# Mutations in a minibinder against a *Gordonia bronchialis* STAS protein

The target is the sulfate transporter/antisigma-factor antagonist STAS from *Gordonia bronchialis*.

Target sequence: MTASKPYCLQRFSGEIDMRNTIDFAAVLDRILVEPHDRIVIDMTCVDFAGTSALTVLTQFCAAATESSTRVVVACGRAVARPIEACGLGPIETYDSVDAAIRAISTP

Starting minibinder: MTLKELKELLKKILDADDKEAEKLIKKYKKEIIEALKEIKEKKEVSEEIAKLFKQIQKLIVNKLPDEEDDEELIKAFYNAGRKVEKQ

The two are predicted to dock like this:
């Protein structure tokens, strides 16, 4: 058995809209300034992600890719459907936290 | 459809159970999309309308069945959200 590689896990829940998008972005920015190779963003308990929240998420994933950091997003319908409908990304999504962790933990 | 008519339709959708809400959205889908595009071009959207839009978006993405033809509607709400979420 190969030991899994370390990863940063960050959870969000509830609604992410213009009232708290600045805070959402600040959390993601803080994760990026730390030396992480692998990040799991757990949004499975997010039941609304507004236009600004999805823009911040997309920009975060792009910035991580430029730094050779792998980001996976675990999310439900509230996040996955707008991502798909609007062609946002690329964003590597999984429908459960366990699936996302498995994906990011394998070499 | 006018903004007033859109507002009343959205309130009706939110008051309905999920099956009736789905029927109303399917029936008026093109009118809703067209009205959302016009709101994107308008100067101002009231706080009441912004709340209705958010509630309808939550209903569509969380509670209604996934339909392939819903992508245009979801995209229209997302694009309109640039105006309503700046409140």
């Amino acid at each position: 058995m190969t030991a899994s590689k370390p990863y940063c896990l960050q959870r969000f829940s509830g609604e992410i809209d213009m009232r708290n998008t600045i805070d959402f972005a600040a959390v993601l920015d803080r994760i990026l300034v730390e030396p992480h190779d692998r990040i799991v963003i757990d949004m499975t308990c997010v039941d609304f992600a507004g236009t600004s929240a999805l823009t911040v998420l997309t920009q975060f994933c792009a910035a991580a890719t430029e730094s050779s950091t792998r980001v996976v997003v675990a999310c439900g319908r509230a996040v996955a459907r707008p991502i798909e409908a609007c062609g946002l990304g690329p964003i590597e999504t999984y429908d459960s936290v366990d699936a996302a962790i498995r994906a990011i933990s394998t070499p | 459809m006018t903004l007033k008519e859109l507002k009343e339709l959205l309130k009706k959708i939110l008051d309905a159970d999920d099956k009736e809400a789905e029927k109303l959205i399917k029936k008026y889908k093109k009118e809703i999309i067209e009205a959302l595009k016009e709101i994107k071009e308008k100067k101002e959207v009231s706080e009441e309308i912004a709340k209705l839009f958010k509630q309808i978006q939550k209903l569509i993405v969380n509670k209604l069945p996934d339909e392939e033809d819903d992508e245009e509607l979801i995209k229209a709400f997302y694009n309109a959200g640039r105006k309503v979420e700046k409140q």

All structures and binding effects described here are computed, and none is an experimental measurement.

## V61→L, I74→A and E85→N

The first candidate carries V61→L in binder helix 3 with I74→A and E85→N in helix 4, and is predicted to bind far worse than the start, which remains the running best. Originally, V61 lies against target A78 and P82, I74 against target R81 and A85, and E85 hydrogen-bonds to target T51 and S52. The candidate has no reliable placement, so the loss cannot be traced to one mutation.

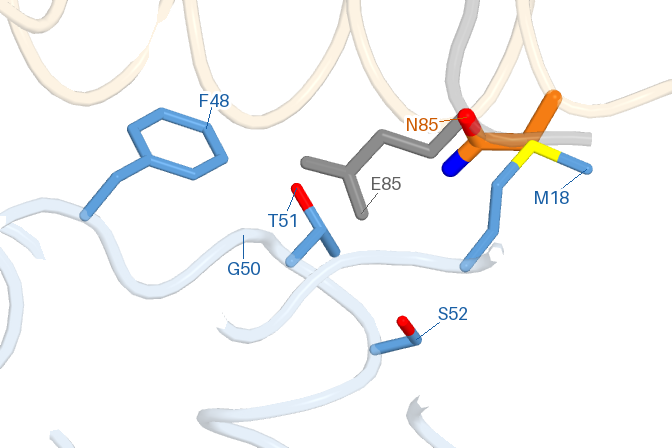
E85→N laid onto the earlier pose near target M18, G50, T51 and S52, with the old side chain gray, the new one orange and target residues blue. Here and below, any dashes link polar atoms that lie close in one sampled model; some don't hold up in repeat predictions, and the text doesn't count them.

## E85→I

Alone, E85→I gives a predicted gain and becomes the running best. Isoleucine gives up the hydrogen bonds to target T51 and S52 and keeps only the packing against target M18. A nonpolar side chain suits methionine, and the glutamate's bonds may not repay the cost of removing its charge from water.

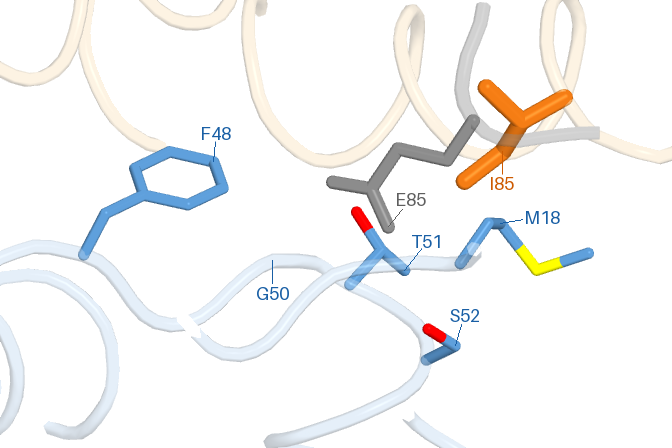
E85→I beside target M18, G50, T51 and S52.

## I85→E and K86→S

Combining I85→E with K86→S at the end of helix 4 ranks lower, and neither is kept. The glutamate leaves target M18 for G50 and T51, bonding to the T51 backbone, while binder position 86 makes no lasting contact either way. Losing the methionine contact may matter, but the serine's part is not isolated.

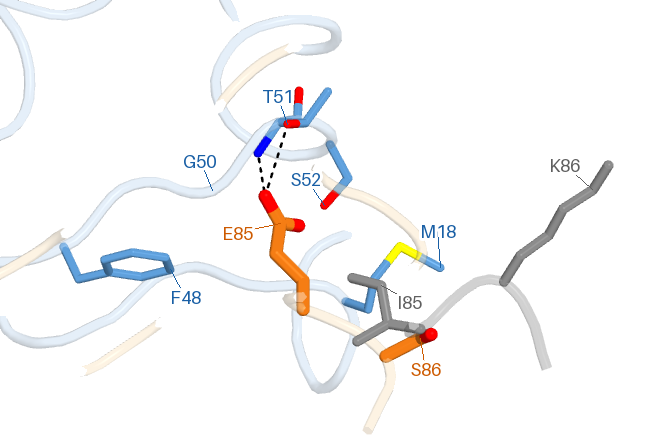
I85→E and K86→S near target M18, G50 and T51, with the old binder laid onto the new pose.

## I74→L and Y78→V

With I74→L and Y78→V in helix 4, the binder is predicted to bind worse, and the running best stands. Leucine keeps the contacts with target R81 and A85 and adds P82. Tyrosine spans target G50, T51, L54, P82 and C86 and bonds to the A49 backbone, whereas valine retains only C86 and its own backbone bond to T51. The smaller side chain at 78 is the likelier cause.

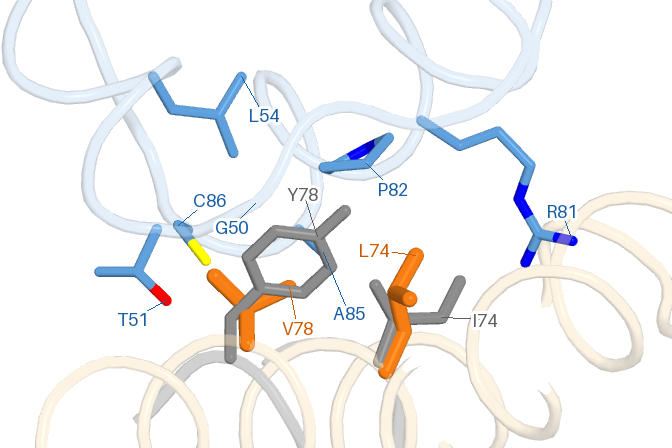
Y78→V and I74→L among target T51, L54, R81, P82, A85 and C86.

## D66→P and I85→E

A predicted loss follows from D66→P, in the loop between helices 3 and 4, together with I85→E, so both are dropped. Uncharged proline cannot keep the aspartate's salt bridges to target R77 and R81. Glutamate again bonds to target T51 and S52, and the binder backbone gains bonds to both arginines, but these apparently do not compensate.

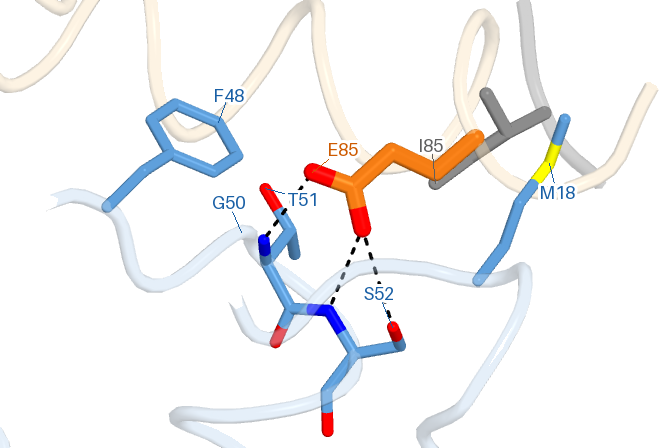
I85→E beside target M18, G50, T51 and S52.

## K54→W and Y78→T

The candidate with K54→W in helix 3 and Y78→T is expected to be a much weaker binder and is set aside. Tryptophan cannot reproduce the lysine's salt bridges to target E15 and D17, and threonine is too short to cover the tyrosine's patch. Either could be responsible, and no dependable complex emerges to tell them apart.

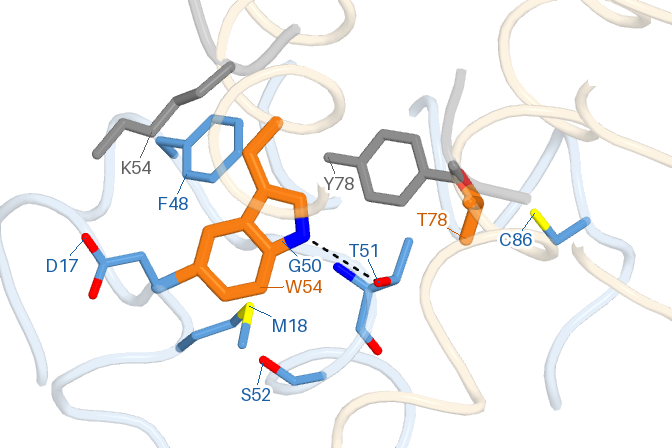
Y78→T and K54→W with target D17, F48, G50, T51 and C86.

## D70→N, R82→V and I85→E

The helix 4 mutations D70→N, R82→V and I85→E together rank higher and form the new running best. Binder position 70 only grazes target R81 before and after. Arginine at 82 rests on target T51, while valine meets target M18, and the restored glutamate bonds to target S52 and the backbones of M18, T51 and S52. Valine may take over the isoleucine's nonpolar role, although no mutation can be credited alone.

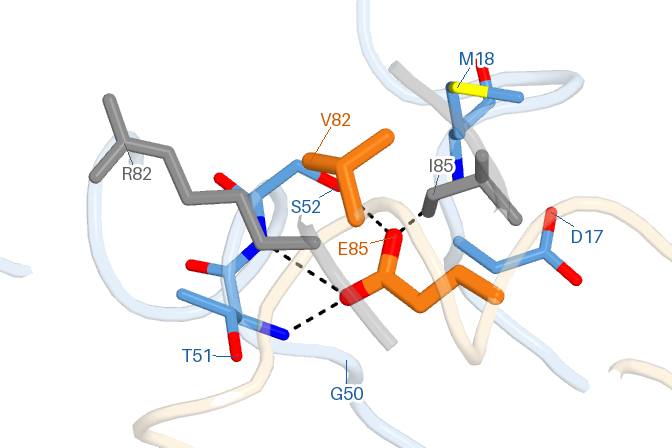
I85→E and R82→V near target D17, M18, T51 and S52, with the old binder laid onto the new pose.

## P65→Y

The loop mutation P65→Y brings a large predicted loss and is not retained. The proline's backbone accepts a hydrogen bond from target R81, whereas tyrosine hardly reaches R77 or R81. Binder E71 also loses its salt bridge to R81 and approaches the like-charged target E84. Proline's rigid ring probably holds the loop in a shape that receives the arginine.

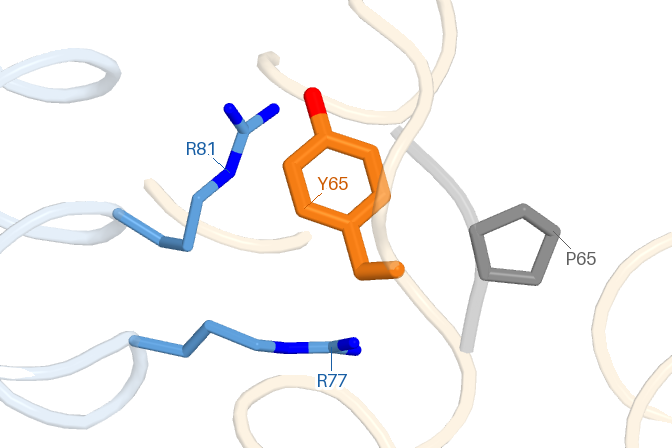
P65→Y near target R77 and R81.

## P65→D and N70→L

Pairing P65→D with N70→L is inferior by the score, leaving the running best in place. Aspartate forms a salt bridge to target R77, but the proline's backbone bond and the binder E71 salt bridge to target R81 both disappear. Position 70 remains marginal. Loop shape may matter more here than an added complementary charge.

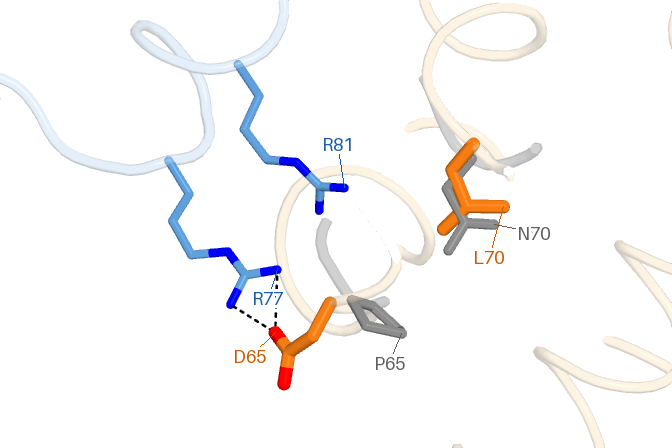
P65→D and N70→L near target R77 and R81.

## K40→M and I60→L

K40→M in helix 2 and I60→L in helix 3 are together predicted to bind better, and both are carried forward. Position 40 has no persistent target contact, and position 60 keeps its backbone bond to target R81. Elsewhere binder K75 gains target A85, while binder Y78 packs less widely. The contacts do not explain the gain, which may arise within the binder's fold.

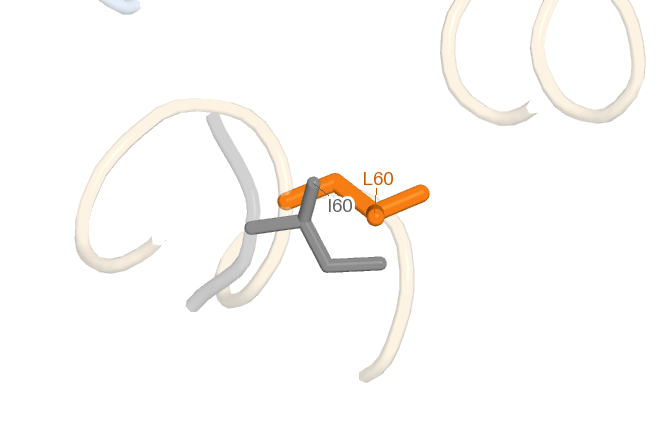
I60→L, with no target residue close enough to be drawn.

## K29→A

K29→A in helix 2 ranks lower and is discarded. Neither side chain holds a contact with the target. Binder N62 loses its bond to the target D47 backbone and binder K75 gains target C86, so any effect is presumably indirect.

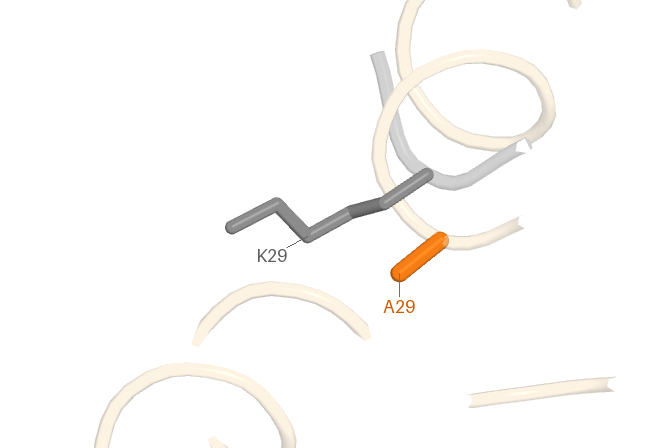
K29→A, with no target residue near enough to show.

## L3→I and F53→I

A weaker binder is expected from L3→I in helix 1 with F53→I in helix 3, and neither is adopted. Both positions lack stable target contacts, yet binder N62 loses target D47 and binder Y78 loses target G50. Altered packing between the binder's helices could be responsible, though the contacts cannot establish this.

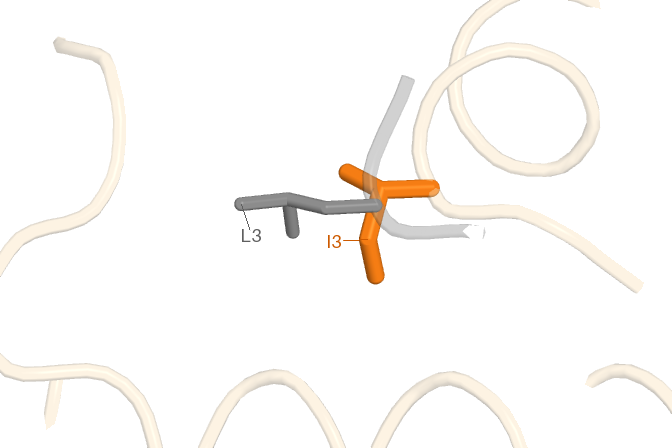
L3→I, with no target residue within drawing range.

## K58→Y, G81→H and E85→V

K58→Y in helix 3, with G81→H and E85→V in helix 4, is predicted to bind far worse, and the running best is unchanged. Tyrosine lies against target D47 and F48 but forfeits the lysine's salt bridge to E15. Histidine, like glycine, only brushes target T51. Valine loses the glutamate's bonds to target T51 and S52 without finding M18 as isoleucine does, so both ends of the interface plausibly suffer.

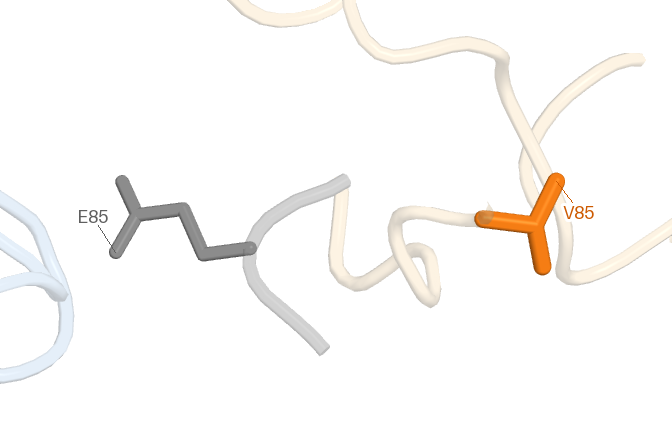
E85→V, with the old binder laid onto the new pose and no target residue close enough to be drawn.

## L64→Q and K75→S

Introducing L64→Q in the loop and K75→S in helix 4 yields a large predicted loss, so both are rejected. Glutamine keeps the backbone bond to target R81, but serine is too short to rest on target A85 as lysine does, and the binder N62 bond to target D47 goes. These changes seem modest for such a loss, and leucine may also help anchor the loop within the binder.

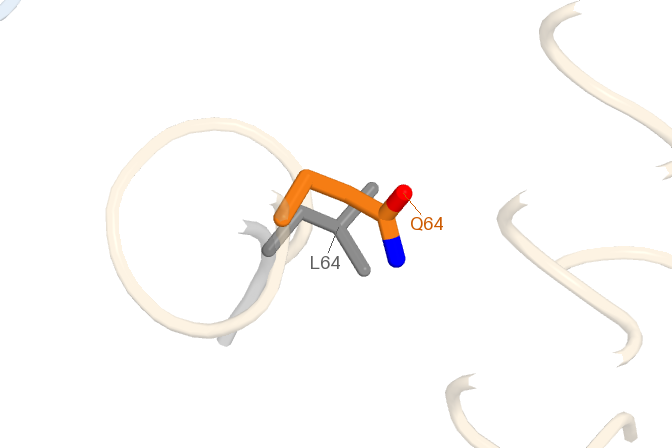
L64→Q, with no target residue near enough to show.

## Q57→M, L64→Y and P65→E

The candidate combining Q57→M in helix 3 with L64→Y and P65→E ranks far lower and goes no further. Methionine lies on target F48 just as glutamine does. Both loop positions, however, lose their backbone bonds to target R81, and binder E71 loses its salt bridge to it. This points to the loop, consistent with the earlier replacements of proline.

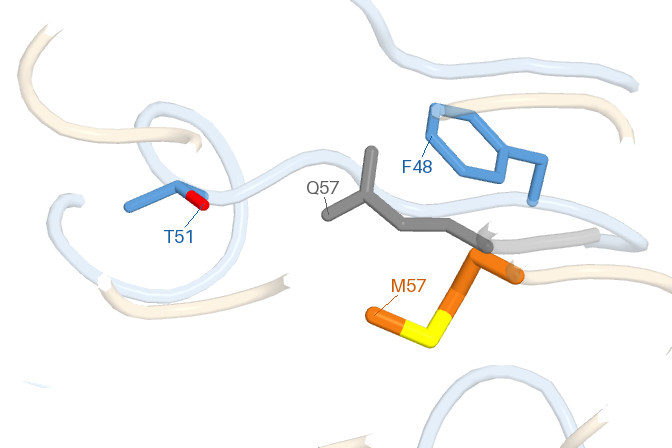
Q57→M near target F48 and T51.

## I74→V and Y78→L

I74→V with Y78→L is expected to be a much weaker binder and is not carried forward. The shorter valine keeps target A85 but loses R81 and P82. Leucine keeps target P82 and gains C86, but leaves G50 and L54. Shrinking two neighbouring side chains on helix 4 probably leaves this largely nonpolar surface poorly filled.

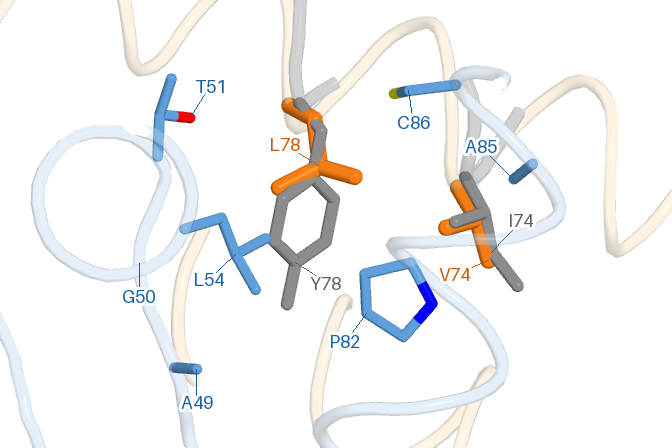
Y78→L and I74→V among target G50, L54, P82, A85 and C86.

## I25→L and E41→K

I25→L and E41→K, both in helix 2, are superior by the score and join the running best. Neither position engages the target before or after, so contacts do not account for the gain. Leucine and lysine both suit helices, and an effect on the binder's own structure is possible.

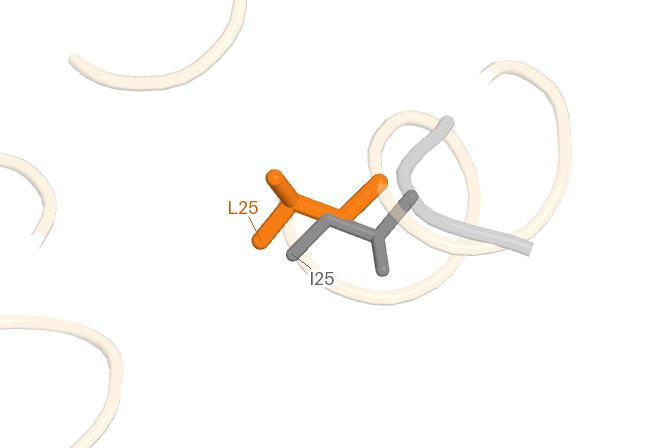
I25→L, with no target residue within drawing range.

## Y78→I

On its own, Y78→I is predicted to bind worse, and tyrosine stays. Isoleucine keeps target L54 and P82 and adds packing on T51 and C86, but loses G50, while binder I74 loses P82. The contacts alone do not clearly explain the result. The flat aromatic ring may fit this surface better than a branched side chain, in line with the candidates containing valine, threonine or leucine here.

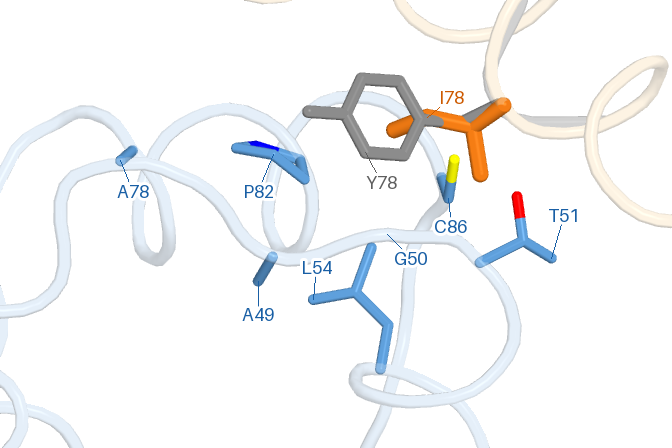
Y78→I among target G50, T51, L54, P82 and C86.

## The final design and the target's preferences

The best design overall carries I25→L, K40→M, E41→K, I60→L, D70→N and R82→V, with glutamate restored at 85. It is predicted to bind far better than the start, and its interface is modelled with confidence.

Final sequence: MTLKELKELLKKILDADDKEAEKLLKKYKKEIIEALKEIMKKKEVSEEIAKLFKQIQKLLVNKLPDEEDNEELIKAFYNAGVKVEKQ

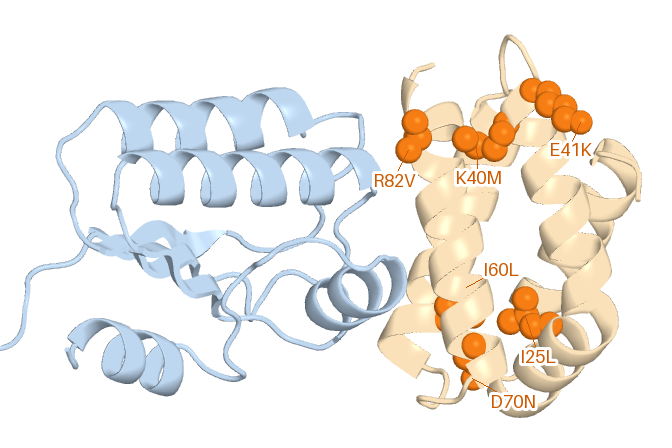
The final complex, with the target pale blue, the binder pale orange and side chains that differ from the start as orange spheres.

On helix 3, the predictions favor positive charge at binder K54 and K58, facing target E15 and D17 and joining binder Q57 against target F48. Aromatic replacements of these lysines fare badly, though only alongside other mutations. Binder V61 supplies a compact nonpolar contact with target A78 and P82, and binder N62 bonds to the target D47 backbone.

Target R77 and R81 are met mainly by the backbone of binder L60, V61, L64 and P65, with binder E71 adding a salt bridge to R81. Proline is favored at 65, since every candidate replacing it loses that bridge and ranks lower.

On helix 4, the predictions favor a substantial nonpolar side chain at 74, lysine at 75 and tyrosine at 78, covering target G50, L54, P82 and A85. Position 85 has more than one solution: isoleucine against target M18 ranks above glutamate in the starting design, while glutamate bonded to target T51 and S52 serves in the later designs containing binder V82.

The changes to avoid are those that shrink the side chains at 74 and 78, disturb the loop or remove the lysine charges on helix 3. Positions away from the target also deserve care, because mutations there bring both predicted gains and losses that the contacts leave unexplained.